Mutating a nanobody against a molybdopterin synthase sulfur carrier subunit

The target is the molybdopterin synthase sulfur carrier subunit from Thermoproteaceae.

Target sequence: MPRVKLAGVLVALAGGRDEVVLEGATVKEILSALSSISPKLYKRVVGEDGRPRADIYIAVNDVDIRLLSGLNTPVKKDDVVLLLAYIHPG

Starting nanobody, numbered sequentially rather than by an antibody scheme: QLQLVESGGGLVQAGGSMRLSCAASGFTSILSMGWHRQAPGKQRELVAKILFGEPTYDDSVKGRFTISRDNTKNTVYLQMNSLKVEDTAVYYCAATVMEYGDIDAYWGQGTQVTVSS

A model of the two together, with the target as the first chain:
């Protein structure tokens, strides 16, 4: 199963874990599985419309998914997914 | 308005050096800038990036390539040393930005790097 790294405030919402292993063959499926870690973590990452919140940086193997296929980006068992909540200035 | 412009590509002999530049204009907050490359018949792959000031390199270029960023010019550079024929590719600048509270990402148009033996 792919490794999911968490950064910043997301670590606290995962009970202090900065890395978890989740099932999913796409980024969308990985994000859906966050609720199994914590409902608060899921809600911080995924908005009420089912899309990632605007301030969430998501990368697969260090490549921003917006440069790939977005939520449909494939995730393989040895891949690393990074989730980071960016604090905007101002 | 929002643009990434690469420069510096060309032809170089194996063992040589080359420096790529990518200037970003029209962006207010740039979270990451970096370089990807696409060799003939291959998918585009990450070469190097800087995210929140922290560089990351693909293993194939570690120790040979150096990425740096001039924040006063919103420009990223890729210094490529000890070039090999397998480094031949189109090199694309990429940026992840924060605009009006939203994260988005952009590609440049690419610059050809050809390493001859």
């Amino acid at each position: 199963m792919p490794r999911v790294k968490l950064a910043g405030v997301l670590v606290a919402l995962a009970g202090g874990r900065d890395e978890v292993v989740l099932e999913g063959a796409t980024v969308k499926e990985i994000l859906s599985a966050l609720s199994s870690i914590s409902p608060k973590l899921y809600k911080r990452v995924v908005g009420e419309d089912g899309r990632p919140r605007a301030d969430i940086y998501i990368a697969v193997n260090d490549v921003d998914i917006r440069l790939l296929s977005g939520l449909n980006t494939p995730v393989k068992k040895d891949d690393v997914v990074l989730l980071l909540a960016y604090i905007h200035p101002g | 308005q929002l643009q990434l412009v690469e420069s510096g590509g060309g032809l170089v002999q194996a063992g040589g050096s080359m420096r790529l530049s990518c200037a970003a204009s029209g962006f207010t907050s740039i979270l990451s800038m970096g370089w990807h490359r696409q060799a003939p018949g291959k998918q585009r792959e990450l070469v190097a990036k800087i995210l929140f000031g922290e560089p990351t390199y693909d293993d194939s270029v570690k120790g040979r390539f150096t990425i740096s960023r001039d924040n006063t010019k919103n420009t990223v550079y890729l210094q490529m040393n000890s070039l090999k024929v397998e480094d031949t590719a189109v090199y694309y600048c990429a940026a992840t930005v924060m605009e009006y509270g939203d994260i988005d990402a952009y590609w440049g148009q690419g610059t050809q790097v050809t390493v001859s033996s």

All structures and binding effects described here are computed predictions, not measurements.

The first variant changes the binder's tyrosine 106 to glycine, in CDR3, where the tyrosine only grazes the target's Leu67. Predicted binding hardly moves, and the starting design stays. Glycine grazes the same leucine, so the ring seems to add little. Binder Ala94 and Asp102 lose their target contacts at no apparent cost.

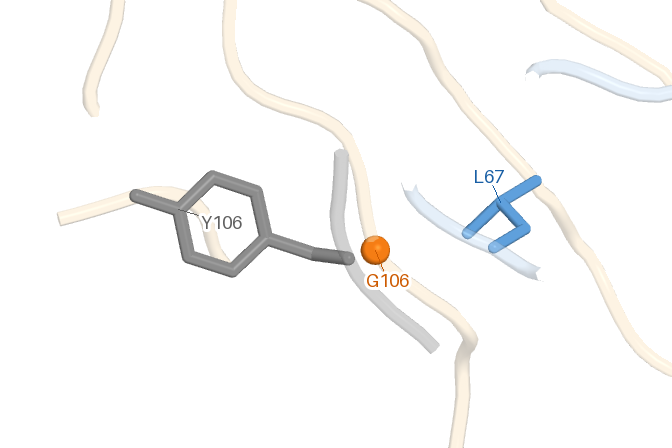
Tyrosine 106 to glycine beside target Leu67, with the old side chain in gray, the new one in orange and the target in blue. These views use one predicted model apiece and draw its polar contacts as dashes; the text goes by what most predictions agree on, which may be fewer bonds.

Next is isoleucine 103 to leucine, also in CDR3. The isoleucine nestles among the target's Asp55, Ile56, Tyr57 and Arg66, while its backbone hydrogen bonds to Ala54 and Arg66. In the model, this mutation makes the binder stickier, and it is carried forward. Leucine keeps those contacts and also reaches target Tyr86, while binder Leu31 now meets target Tyr57. Branching farther from the backbone probably suits the shape of this site.

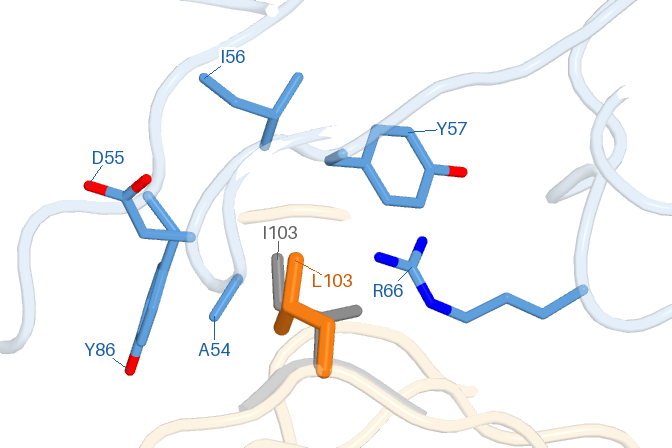
Isoleucine 103 to leucine, with target Ala54, Asp55, Ile56, Tyr57, Arg66 and Tyr86.

In CDR2, leucine 51 to isoleucine alters a residue resting on the target's Tyr57. Compared with the best design so far, the variant ranks about equally for predicted binding, so leucine stays. Isoleucine rests on the same ring, suggesting that either shape serves.

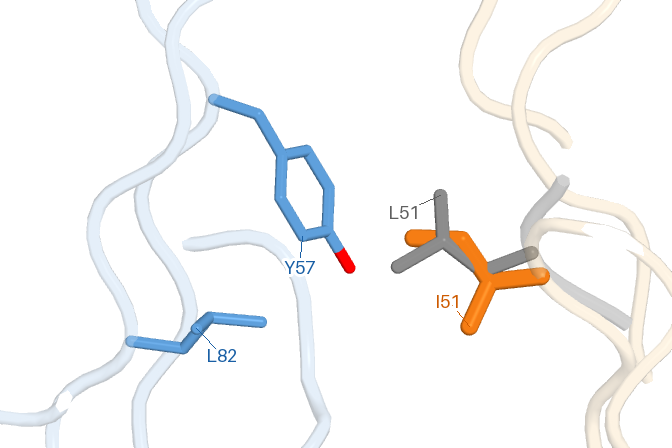
Leucine 51 to isoleucine, with target Tyr57 and Leu82.

Aspartate 102 to serine changes a CDR3 residue that lies against the target's Ala54. If this mutation were made, binding would be expected to improve, and it joins the design. Serine only skims Ala54, so no new contact explains the gain. One possibility is that it helps to remove a negative charge from the neighborhood of target Asp55.

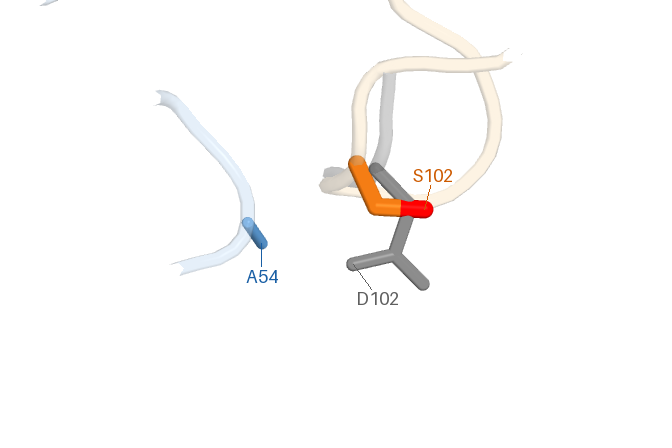
Aspartate 102 to serine, with target Ala54.

Alanine 105 to lysine replaces a small CDR3 side chain that sits against the target's Arg66 and Leu67. The mutation severely impairs predicted binding and is dropped. The variant cannot be placed reliably on the target, so its contacts are unknown. A long, positive side chain would plausibly crowd this spot and repel the arginine.

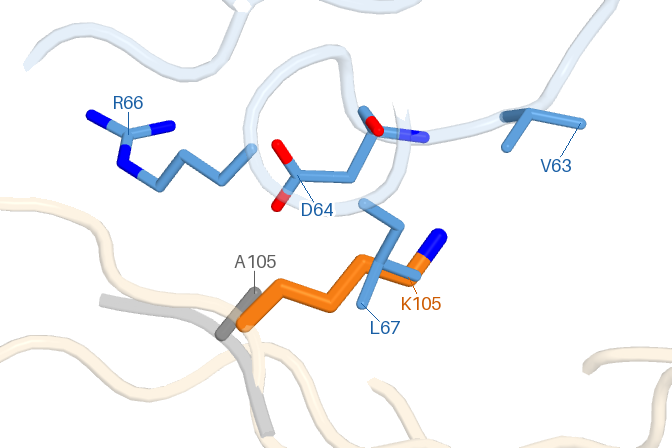
Alanine 105 to lysine, laid onto the earlier design's pose, with target Val63, Asp64, Arg66 and Leu67.

Leucine 103 to isoleucine restores the original residue, now with serine next door. The leucine touches the target from Ala54 through Tyr57, as well as Arg66 and Tyr86. The reversal leaves the modelled binder less sticky, so leucine stays. Isoleucine loses Tyr86, and binder Leu31 loses target Tyr57. These are the very contacts leucine brought, which supports the idea that they underlie its advantage.

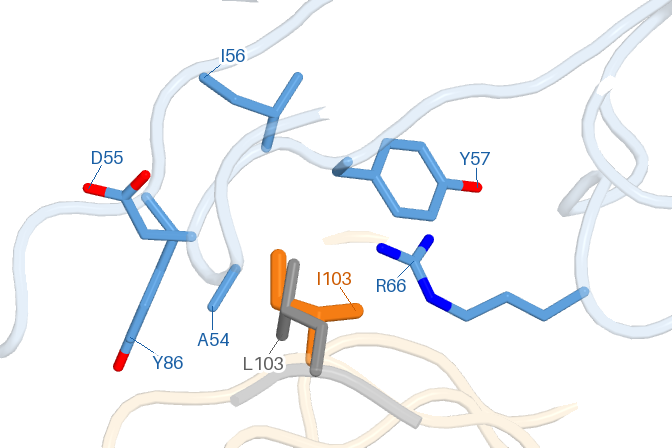
Leucine 103 to isoleucine, with target Ala54, Asp55, Ile56, Tyr57, Arg66 and Tyr86.

Back in CDR2 comes lysine 49 to tyrosine. The lysine lies against the target's Asp62, forms a salt bridge with it, and hydrogen bonds to its backbone and to target Tyr57. Set against the best design so far, this variant ranks far lower for predicted binding and is discarded. No dependable binding arrangement emerges. A bulky, neutral ring presumably cannot stand in for a flexible chain with a positive tip.

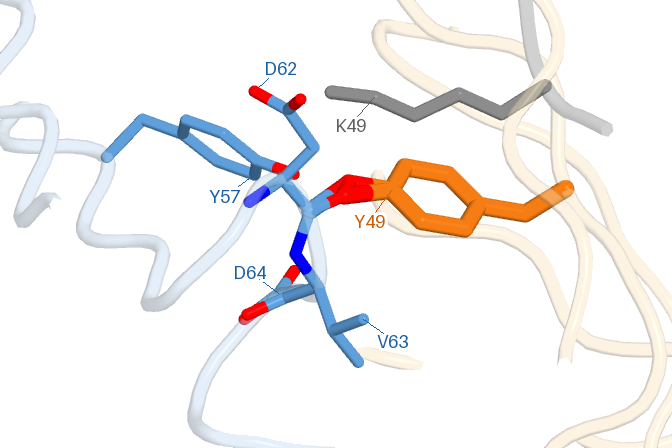
Lysine 49 to tyrosine, with target Tyr57, Asp62, Val63 and Asp64.

Lysine 49 to histidine replaces the same partner of target Asp62 and Tyr57. With this mutation, binding is expected to suffer, and lysine is retained. Histidine touches target Val63 but makes neither the salt bridge nor the hydrogen bonds, probably because it is shorter and mostly uncharged. Elsewhere, binder His36 moves from target Val63 to Leu67, and binder Leu46 and Phe52 lose target Asp62 and Tyr86, respectively.

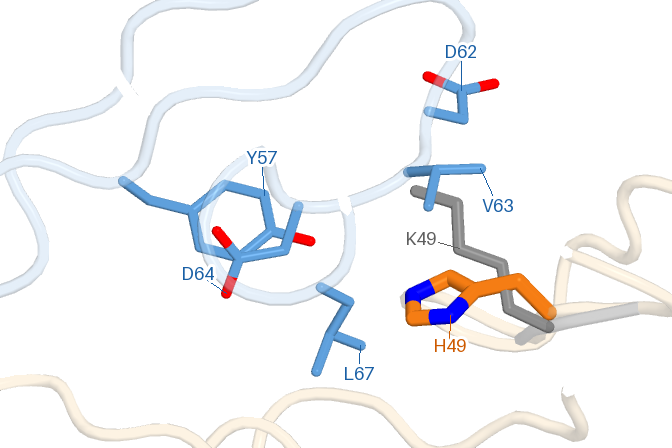
Lysine 49 to histidine, with the old binder laid onto the new pose and target Tyr57, Asp62, Val63, Asp64 and Leu67.

Methionine 98 to leucine changes a CDR3 residue that touches the target's Asp55 and Tyr86. It weakens predicted binding and is not kept. Leucine holds on to Tyr86 and trades Asp55 for target His88, while binder Leu103 loses its own contact with Tyr86. The unbranched methionine may leave its neighbors more room to fit together.

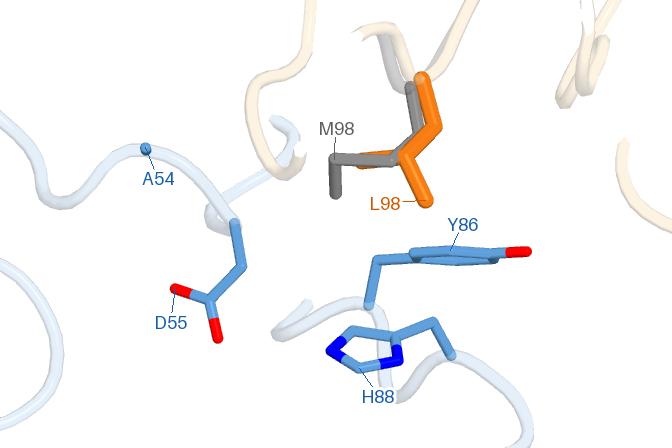
Methionine 98 to leucine, with target Ala54, Asp55, Tyr86 and His88.

In CDR1, serine 29 to aspartate swaps a residue that hydrogen bonds to the target's Tyr86. The binder is predicted to become stickier, and this is the new best design so far. Aspartate hydrogen bonds to both Tyr86 and His88 on the target and presses against each. Its longer reach and carboxylate oxygens probably let it bridge side chains that serine cannot.

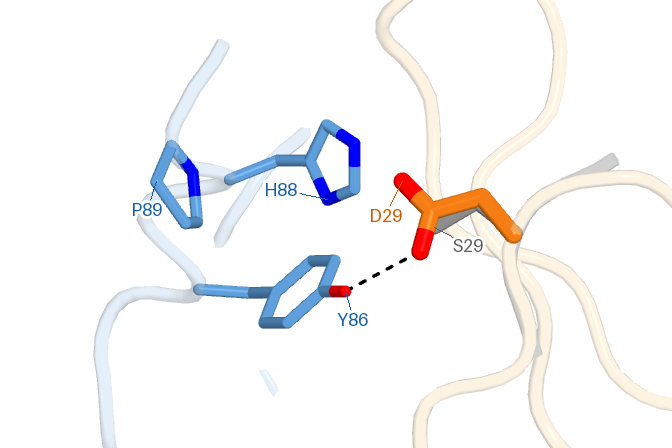
Serine 29 to aspartate, with target Tyr86, His88 and Pro89.

Leucine 103 to lysine returns to the CDR3 residue seated among target Ala54 through Tyr57, Arg66 and Tyr86. The variant ranks far below the best design so far for computed binding and is rejected. Lysine finds no lasting contact, and the binder shifts. Its Ala94, Thr96 and Val97 gain contacts around target Arg66 and Leu67, but its Asp29 lets go of target Tyr86 and its Lys49 loses the salt bridge. A positive charge is probably unwelcome in a partly nonpolar site beside an arginine.

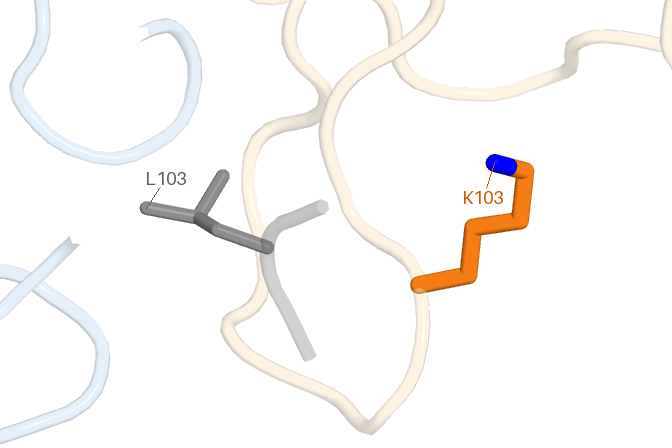
Leucine 103 to lysine, with the old binder laid onto the new pose and no target residue near enough to draw.

Threonine 96 to serine removes a methyl group from a CDR3 residue that leans on the target's Tyr57 and hydrogen bonds to its Asp64. If this mutation were made, binding would be expected to stay about the same, so threonine remains. Serine keeps the hydrogen bond but loses Tyr57, suggesting that the methyl is dispensable. Meanwhile, binder Ala94 gains target Leu67, and binder Leu103 stops packing against target Arg66.

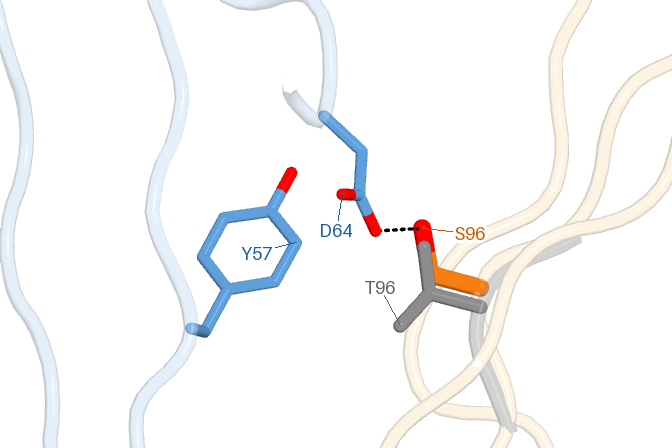
Threonine 96 to serine, with target Tyr57 and Asp64.

Serine 102 to valine revisits the CDR3 position that skims the target's Ala54. The mutation makes little difference to predicted binding and is not adopted. Valine sits more fully against Ala54, but that contact appears to be worth little.

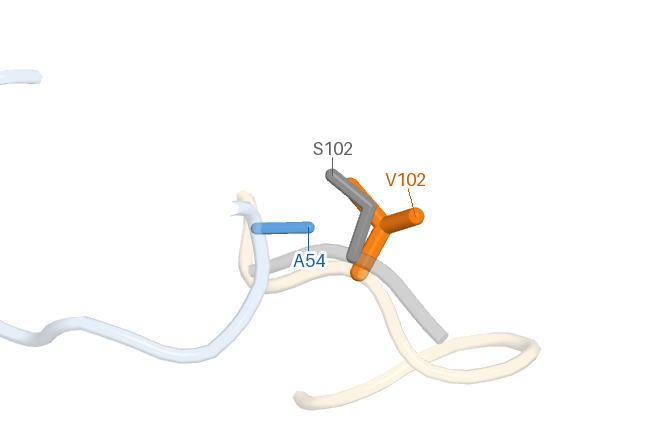
Serine 102 to valine, with target Ala54.

Leucine 31 to phenylalanine enlarges a CDR1 side chain that touches the target's Tyr57 and Tyr86. The modelled binder comes out less sticky, so leucine is kept. The ring retains both tyrosines and adds target Leu84. However, binder Asp29 and Phe52 lose their packing against Tyr86, and binder Leu51 loses Tyr57. The larger residue seems to gain its contact at its neighbors' expense.

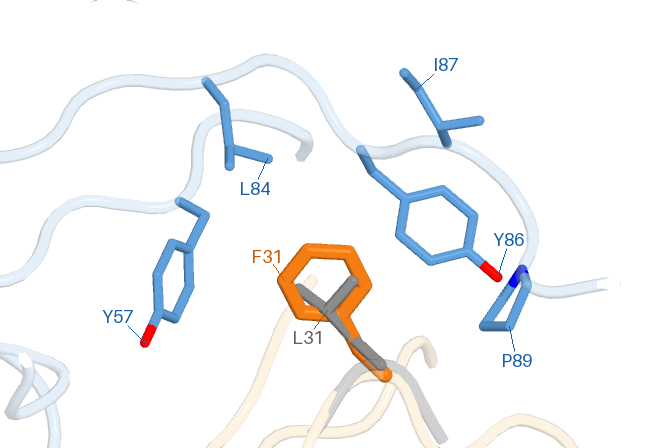
Leucine 31 to phenylalanine, with target Tyr57, Leu84, Tyr86, Ile87 and Pro89.

Phenylalanine 52 to leucine shrinks a CDR2 side chain lying against the target's Leu84 and Tyr86. Compared with the best design so far, the variant ranks higher for predicted binding and is carried forward. Leucine touches the same residues, so the contacts alone do not explain the gain. A smaller side chain may simply fit more comfortably.

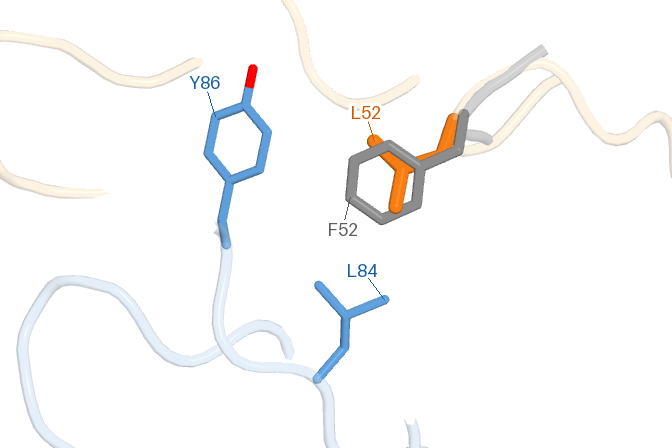
Phenylalanine 52 to leucine, with target Leu84 and Tyr86.

Serine 102 to isoleucine puts a larger nonpolar group where CDR3 brushes the target's Ala54. Binding is expected to be essentially untouched, and serine stays. Isoleucine settles against Ala54 as valine does. Since both match serine, and serine outranks aspartate, losing the charge seems to matter more here than size.

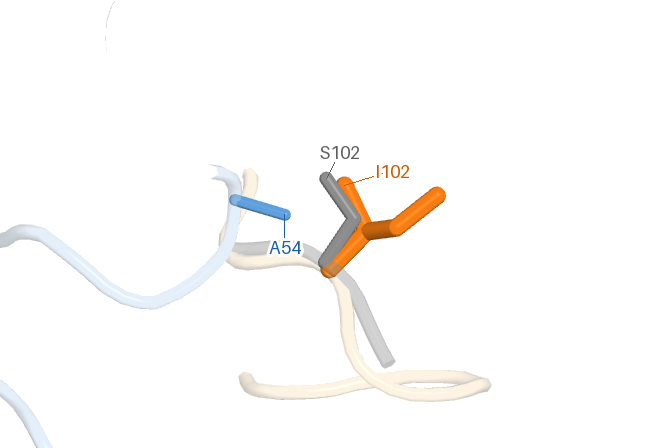
Serine 102 to isoleucine, with target Ala54.

The best design overall combines serine 29 to aspartate, phenylalanine 52 to leucine, aspartate 102 to serine and isoleucine 103 to leucine. It ranks far above the start for predicted binding, and its interface is modelled with confidence.

Final sequence: QLQLVESGGGLVQAGGSMRLSCAASGFTDILSMGWHRQAPGKQRELVAKILLGEPTYDDSVKGRFTISRDNTKNTVYLQMNSLKVEDTAVYYCAATVMEYGSLDAYWGQGTQVTVSS

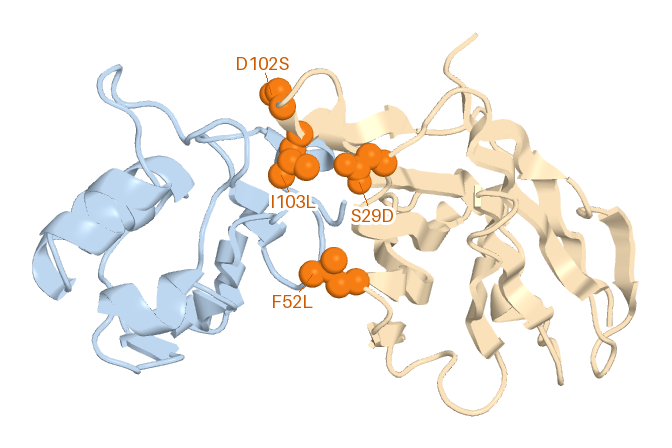
The final complex, with the target in pale blue, the binder in pale orange and the side chains that differ from the start as orange spheres.

Against this target, the predictions favor a binder built around Leu103, Lys49 and Ala105. Leucine at 103 fits among target Asp55, Ile56, Tyr57, Arg66 and Tyr86 better than isoleucine does. Lysine at 49 brings a positive charge to target Asp62 and a hydrogen bond to Tyr57, and a small alanine at 105 suits the spot by target Arg66 and Leu67. Lysine at 103 or 105 and tyrosine at 49 carry the largest predicted penalties, and histidine at 49 is also best avoided.

Around the target's Tyr86, the predictions favor aspartate at binder position 29, which also reaches target His88, along with flexible methionine at 98 and leucine rather than phenylalanine at 31 and 52. Position 102 does better with the neutral residues tried than with aspartate, while 51 and 96 tolerate close substitutes and 106 can do without its ring. Extra bulk that adds a contact while dislodging neighboring ones is predicted to be a poor trade.